The target is a fimbrial protein from Pseudomonas: MKKSLIAFATLAALSASAMHAQASDGTINFNGKVQDVTCTIKINGAGTGDGTVTLPTVSKTSLAGVGTTGGDTTFTIDLSGCTGSEVSGNPGVAVFFEPGANVTSQGRLKNIGSGAPEVDLAIFRNGSALQLGAAPASAFTNISGTGASMPFTVKYYSNSATPSAGEVKSSVTYSIVYP

The starting design is a 69-residue helical minibinder: METEEEKIYRLKRIITISVIRLVLKLGVKDPDKYRKEMNKEFEEFLKNAKNPDKEIEKFLKKMKKRLQQ

Co-folded model of the target and the binder:
Amino acid sequence: MKKSLIAFATLAALSASAMHAQASDGTINFNGKVQDVTCTIKINGAGTGDGTVTLPTVSKTSLAGVGTTGGDTTFTIDLSGCTGSEVSGNPGVAVFFEPGANVTSQGRLKNIGSGAPEVDLAIFRNGSALQLGAAPASAFTNISGTGASMPFTVKYYSNSATPSAGEVKSSVTYSIVYP
Amino acid sequence: METEEEKIYRLKRIITISVIRLVLKLGVKDPDKYRKEMNKEFEEFLKNAKNPDKEIEKFLKKMKKRLQQ
Repeated sequence: MKKSLIAFATLAALSASAMHAQASDGTINFNGKVQDVTCTIKINGAGTGDGTVTLPTVSKTSLAGVGTTGGDTTFTIDLSGCTGSEVSGNPGVAVFFEPGANVTSQGRLKNIGSGAPEVDLAIFRNGSALQLGAAPASAFTNISGTGASMPFTVKYYSNSATPSAGEVKSSVTYSIVYP
Repeated sequence: METEEEKIYRLKRIITISVIRLVLKLGVKDPDKYRKEMNKEFEEFLKNAKNPDKEIEKFLKKMKKRLQQ
């Protein structure tokens, strides 16, 4: 069977006056928004909105201790060609790192690589760890002219006094949220 | 039919996007100031709401009041 597309409709809050007799069973109100705001999205200034960020190899002893971090690696989410008047607000737009199978209850990314099960990935912005998958864990920015560049730092995060060696891999989806 | 995990992801996505849009529309400059309390209320909503799809608007009105303070 083919998969069906699910369309969302937002109901309008207007109702007809009760002074008119009608032969209907009820009213369905629809409201929604057609936005004229869009941006082109790139990771690390290049390619598409999909990207790969590679962290350096670190020793397991450098991650000894719960809450120890390492392998700090900067990446950017870059917006360009933004159109629409609504993006000039303060803040103008936001990045939402979405909930998903790899997003832990602590707002980090669990390792789906082989080995090192005690090591998560944490994403930081402006020196603070983000809680991925939850509001307001998102990164807010203003649009300057028609674009913005939003820097982040991804780090290994240890959940053990004695983490195991191994491969660290994970992924997260994100959305740009417009007003 | 939607699994419980899929339902939780959908609700987290809808509510978080809606709260972010409130922040943007209201022009809240320091939304992280409210993060801990809002996340606690959101987790309680997910655990306790009997019909979360119907209760979302009530929850969002509560978050709007918090962001306006």

The site is a largely hydrophobic patch of target strands, including F96, F140 and V177, bordered by loops that carry E98 and P99, A134 to S138, and the terminal P179. Binder helix 1 lies across it, presenting I17, I20 and L24, while helix 2 reaches target P136 and F140. All structures and outcomes here are computed, so read every effect on binding as a prediction. Below, residues belong to the binder unless labelled as the target's.

The first variant carries T16G, at a helix 1 threonine that rests against target F96, A134 and A135. Predicted affinity after this swap stands above that of the starting design. The glycine only grazes target F96 and A135, and P31 gains contact with target P136. Glycine usually costs helix stability, but removing a branched, partly polar side chain may let the binder settle better against the loop. This variant becomes the working design.

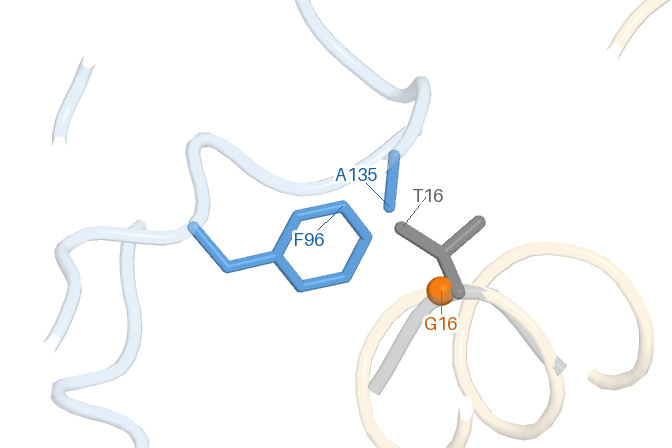
T16G beside target F96 and A135, with the old binder laid onto the new pose, the old side chain in gray, the new residue in orange and target residues in blue. Throughout, dashed lines are the polar contacts of just the one model drawn; a bond that most other predictions lack is treated as absent in the text.

P31L replaces the helix 2 proline that touches target P136 and F140. Given this swap, the binder will likely bind the target worse. Leucine reaches the same two residues, but I20 loses target A135. The compact, rigid proline may seat helix 2 better, and it stays.

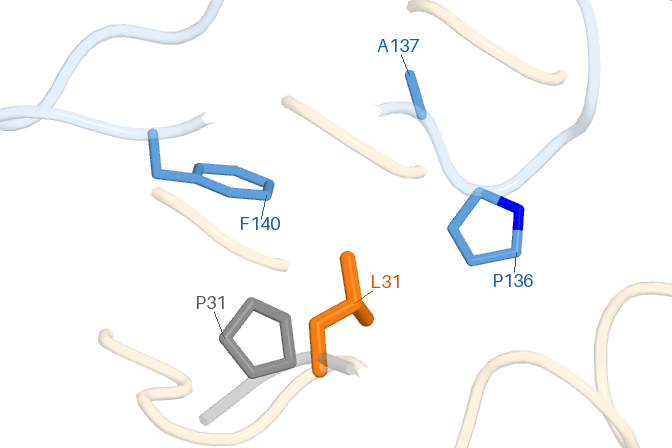
P31L with target P136, A137 and F140.

The next variant combines Y9R, L24Y and D53E. Y9 lies against target P99 and G100, L24 nestles among target G92, V93, F140 and V177 to P179, and D53 in helix 3 has no lasting contact. When these swaps enter the working design, predicted binding is greatly weakened. No reliable pose emerges, so new contacts cannot be read. Tyrosine may be too large for the leucine's niche, though its effect is not isolated. None is kept.

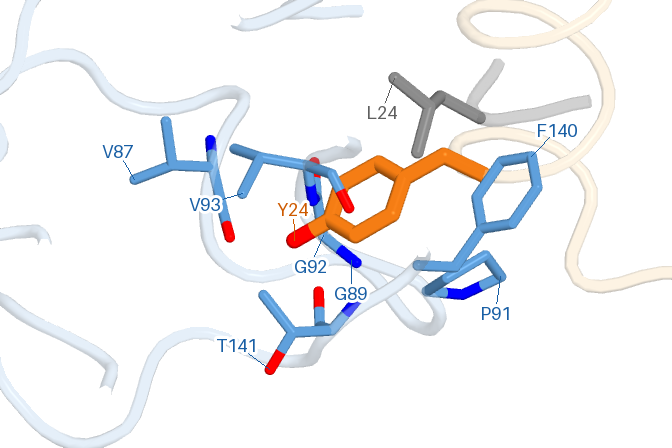
L24Y laid onto the earlier pose, near target G92, V93 and F140.

V19F and V28L alter a helix 1 valine touching target A135 and P136 and a loop valine without steady target contact. The pair is likely detrimental to binding, relative to the working design. F19 meets the same partners and L28 finds none, so the contacts do not explain the loss. Both valines remain.

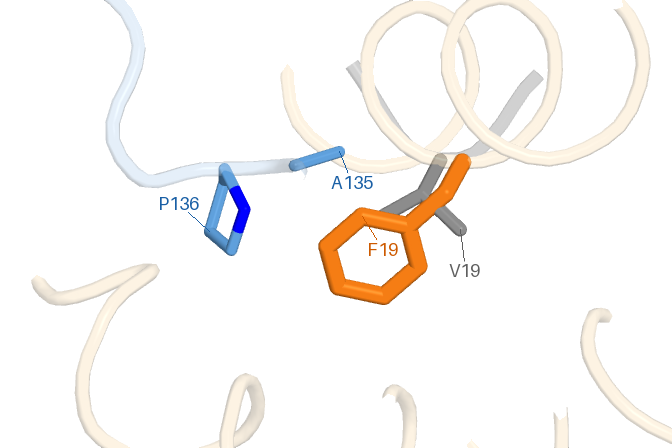
V19F against target A135 and P136.

I15Y changes a helix 1 residue with no stable partner, while D32E lengthens a helix 2 acid that hydrogen-bonds to the side chain and backbone of target S138. Modelled affinity after these swaps rises above that of the working design. Y15 brushes target A135, and E32 keeps a hydrogen bond to target S138. I20 trades target A135 and F140 for P136 and A137, and N39 gains a hydrogen bond to the backbone of target A135. A better fit along this loop may be responsible, and both swaps carry forward.

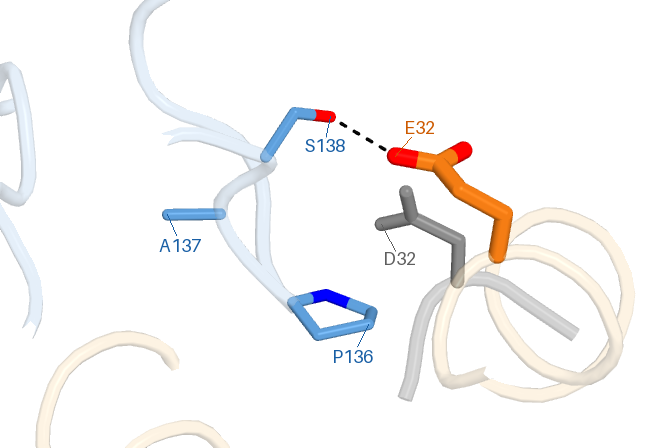
D32E beside target P136, A137 and S138.

Y15F, I20V and K25Y come together in helix 1. Y15 skims target A135, I20 touches target F96, P136, A137 and V177, and K25 rests on target P179 near the like charge of target K33. With these swaps, the binder will likely bind far worse. The pose shifts: V20 loses target F96 and A137 while gaining F140, and F15 and Y25 make only glancing contact. The shorter valine may underfill the centre of the site, although the other swaps could contribute. The working design stands.

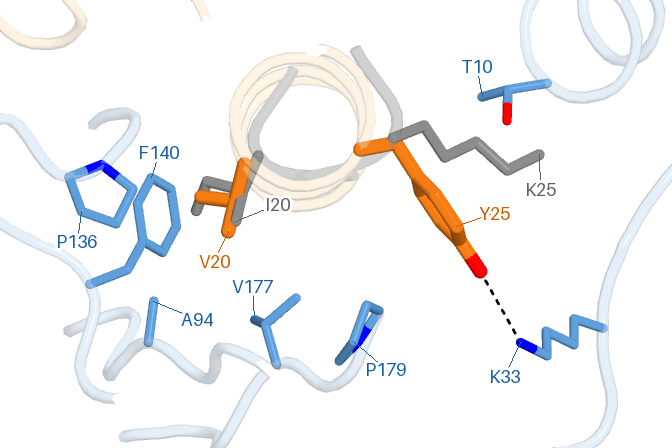
I20V and K25Y with target K33, P136, F140, V177 and P179, the old binder laid onto the new pose.

K54E reverses a helix 3 charge that only just reaches target T27 and N29. When it is introduced, computed binding is left essentially unchanged. E54 grazes target N29, and I20 regains target F140. The position seems too peripheral for its charge to matter much, and K54 is retained.

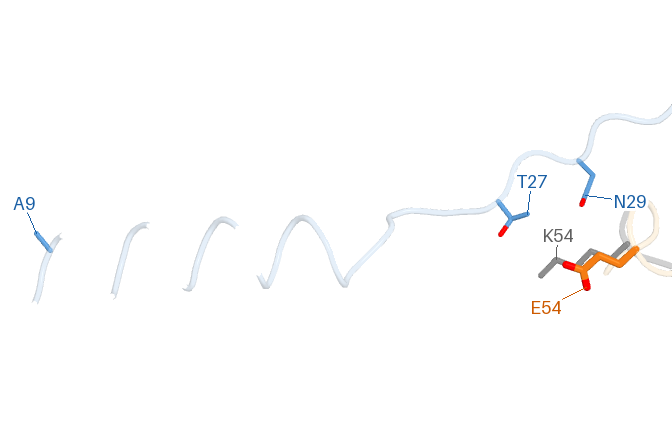
K54E near target T27 and N29.

L24V shortens the leucine lodged among target P91 to V93, F140 and V177 to P179. This swap is likely very detrimental to binding. Valine holds only target F140 and P179, and neighbouring I20 and V23 also lose packing. Leucine's reach appears necessary to span this hydrophobic niche, so it stays.

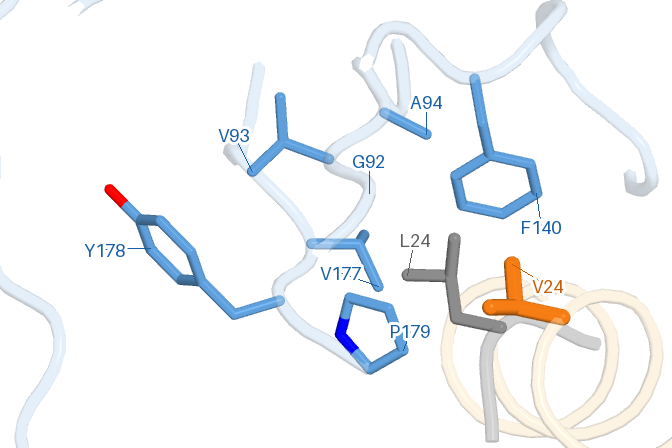
L24V among target G92, V93, F140, V177, Y178 and P179.

R13H, K25M and N39V replace three polar residues. R13 forms a salt bridge with target E98 and a hydrogen bond with target S175, K25 touches target P179, and N39 bonds to the backbone of target A135. Predicted affinity after these swaps falls far below that of the working design. The binder cannot be placed with confidence. Histidine, shorter and mostly neutral, is probably a poor substitute in the salt bridge, but the blame cannot be divided. All three are dropped.

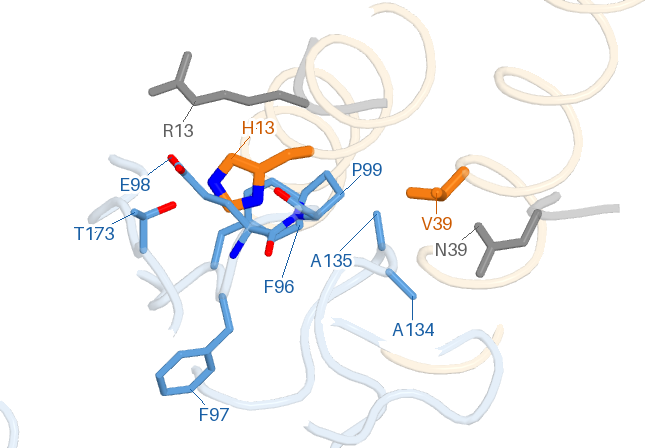
R13H and N39V laid onto the earlier pose, near target F96, E98, A134 and A135.

R21M replaces a helix 1 arginine that lies against target K33 and P179 and hydrogen-bonds to the backbone of target Y178. Given methionine here, the binder will likely bind much worse. The model offers no dependable pose. Methionine removes a like-charge pairing with target K33 but cannot donate the hydrogen bond, which suggests that the polar interaction outweighs the repulsion. R21 is kept.

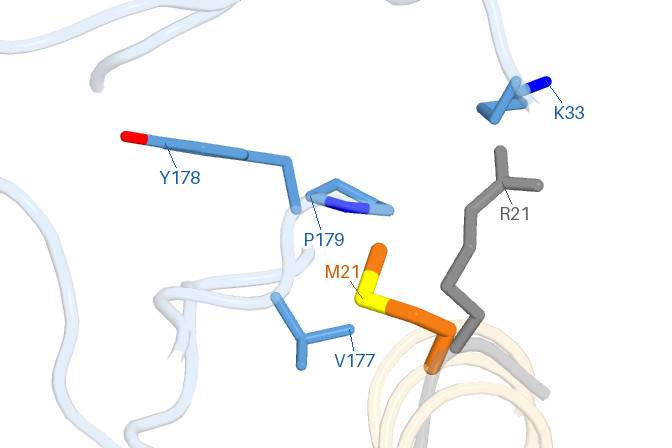
R21M laid onto the earlier pose, with target K33, V177, Y178 and P179.

R21K exchanges the same arginine, with its contacts to target K33, Y178 and P179, for lysine. When it enters the working design, expected binding stays about the same. K21 touches target V177 and preserves the bond to the backbone of target Y178, while E32 loses its bond to target S138. Taken with the methionine result, this points to a need for a positively charged hydrogen-bond donor. The working design retains arginine.

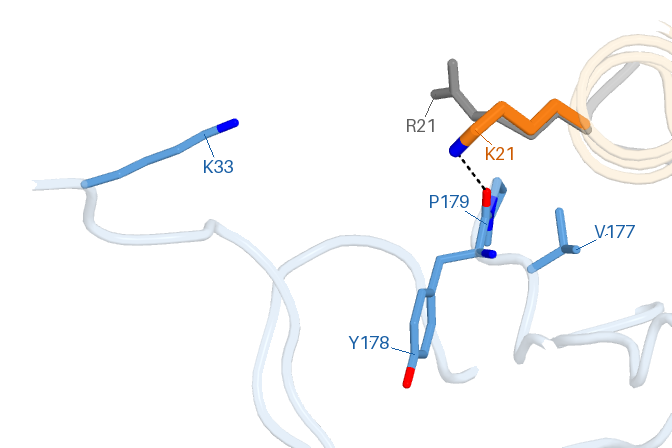
R21K with target K33, V177, Y178 and P179.

Y9L, K12R and I20M all fall in helix 1. Y9 touches target P99 and G100, K12 touches target P99, and I20 sits against target F96, P136, A137 and V177. Together the swaps are likely beneficial for binding. L9 and R12 both meet target P99, and M20 keeps the isoleucine's partners while adding target A135. I17 gains target S175, L24 gains target A94 and E32 gains target A137, though N39 loses its hydrogen bond. Long, flexible methionine may fill the centre better, but no variant tests it alone. All three join the working design.

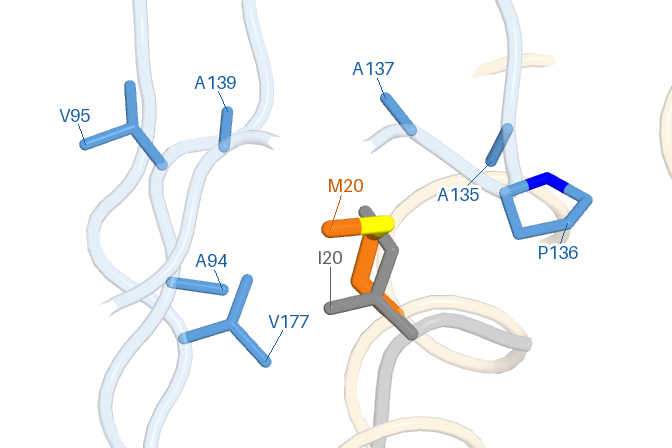
I20M among target A94, A135, P136, A137 and V177.

R35G is paired with D53E. R35 stretches from helix 2 along target Q131, A134, A135 and P136, whereas D53 has no steady partner. Computed affinity after the pair stands below that of the working design. G35 scarcely reaches target A135 and P136, E53 remains unengaged, and M20 loses target P136 and A137. The long arginine probably helps hold the binder against this loop. Neither swap is kept.

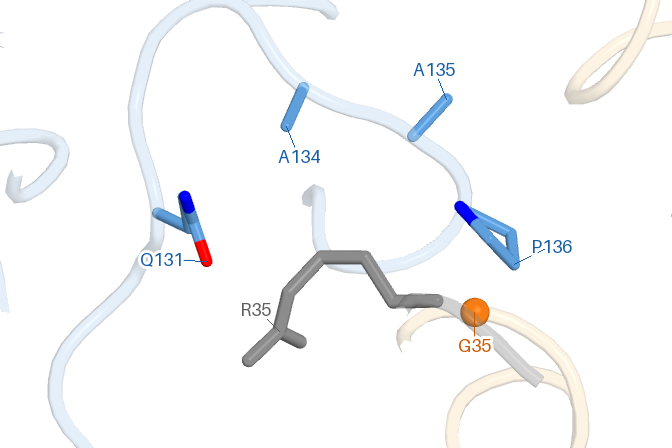
R35G beside target Q131, A134, A135 and P136.

Another variant joins V19F, L24F and R35A. V19 touches target A135 and P136, R35 lines the same loop, and L24 sits between target G92 to A94 and V177 to P179. With these swaps, the binder is expected to bind far worse. The pose moves, leaving F19 on target A135, A35 hardly touching it, and F24 against target G92, F140 and P179. A poorly fitting ring at 24 and lost loop packing may both contribute. The working design is unchanged.

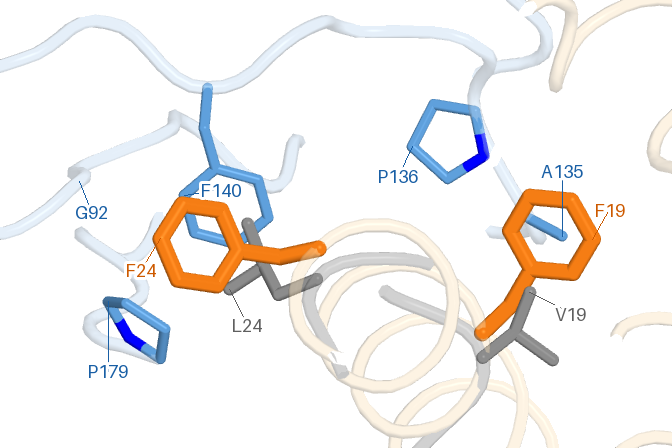
L24F and V19F with target G92, A135, P136, F140 and P179, the old binder laid onto the new pose.

P31Q puts a polar side chain where proline meets target P136 and F140. When it is introduced, modelled binding is sharply weakened. Q31 keeps only target F140, E32 loses its bond to the backbone of target S138, and I17 and L24 shed contacts too. As with leucine here, a longer, more flexible residue seems to disturb the seating of helix 2. Proline stays.

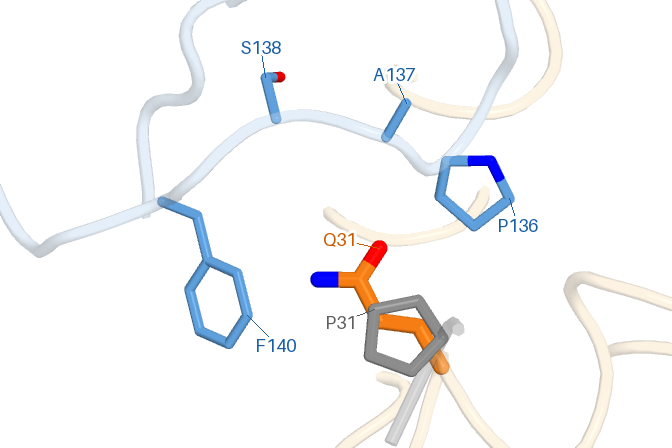
P31Q near target P136, A137, S138 and F140.

R12K and K25E alter residues resting on target P99 and P179, respectively. Relative to the working design, the pair is likely detrimental to binding. Both contacts persist, and E25 even forms a salt bridge with target K33, while L24 loses target A94. The contacts do not clearly explain the result, though an exposed salt bridge often gains little over contact with water. The pair is set aside.

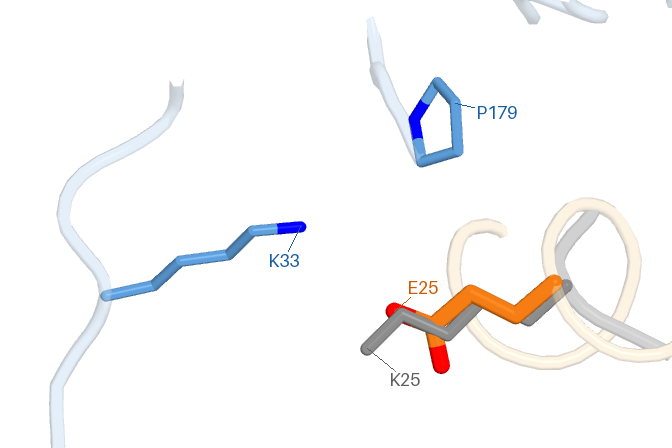
K25E with target K33 and P179.

L24Y, R35A and D53E change the leucine between target G92 to A94 and V177 to P179, the arginine along target Q131 and A134 to P136, and the unengaged helix 3 aspartate. Predicted affinity after them lies far below that of the working design. In a shifted pose, Y24 touches only target F140 and P179, A35 skims the loop, and E53 has no partner. This again suggests a poor aromatic fit at 24, confounded by the shortening at 35. Nothing carries forward.

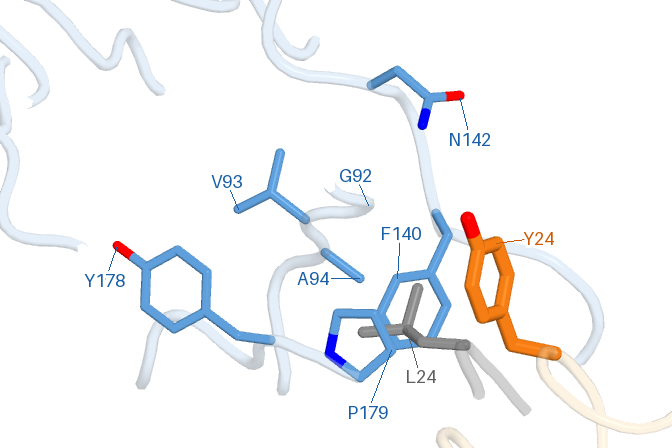
L24Y among target G92, V93, A94, F140, Y178 and P179.

R10H and R35V replace a helix 1 arginine without steady target contact and the arginine lining target Q131 and A134 to P136. Given both, the binder will likely bind much worse. H10 makes no lasting contact, V35 meets target A135 and F140, and the pose shifts, taking V19 off target A135 and P136. Valine is probably too short to stand in for R35, though an effect of R10H is not excluded. Both arginines remain.

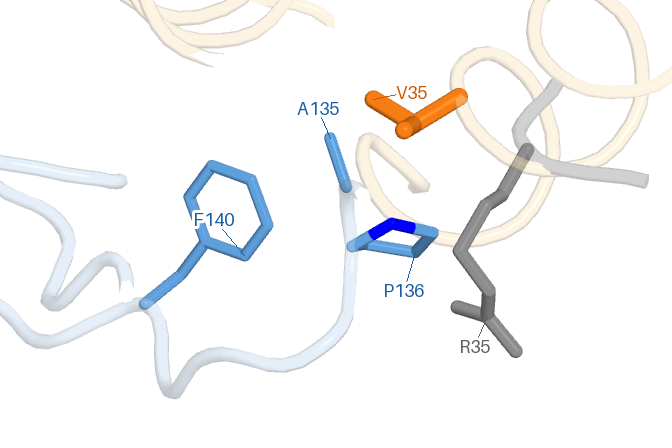
R35V with target A135, P136 and F140, the old binder laid onto the new pose.

The best design overall carries Y9L, K12R, I15Y, T16G, I20M and D32E. It has a confidently modelled interface and is predicted to bind far better than the start.

Its sequence is: METEEEKILRLRRIYGISVMRLVLKLGVKDPEKYRKEMNKEFEEFLKNAKNPDKEIEKFLKKMKKRLQQ

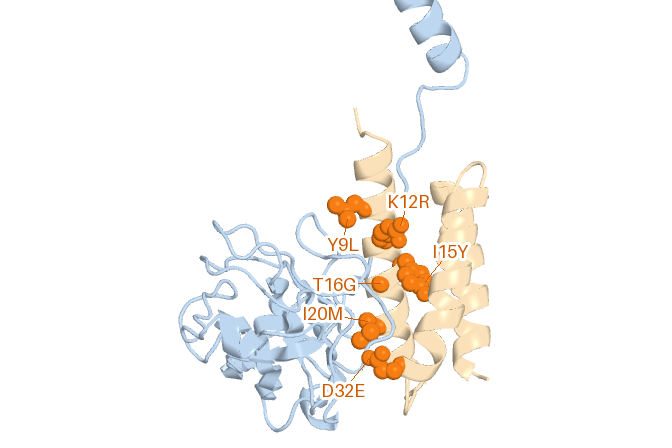
The whole final complex, with the target pale blue, the binder pale orange and the side chains that differ from the start as orange spheres.

Against this target, the predictions favor a helix with closely sized hydrophobic side chains: I17 and M20 over target F96, V19 against target A135 and P136, and L24 in the niche beside target V93 and V177. Position 24 fares much worse with valine, as does every combination that puts an aromatic ring there. Position 16 prefers glycine to threonine, while the support for methionine at 20 comes only from a combined swap.

Around that core, they favor arginine or lysine at 21, near the end of the target chain, and are consistent with keeping R13 paired with target E98. On helix 2 they favor proline at 31, with an acid at 32 bonding to target S138 and a long arginine at 35 along the loop, although 32 and 35 change only alongside other positions. They argue against shrinking 20, 24 or 35, replacing P31, or making 21 nonpolar, and they show no gain from variants that ease the like-charge pairings with target K33.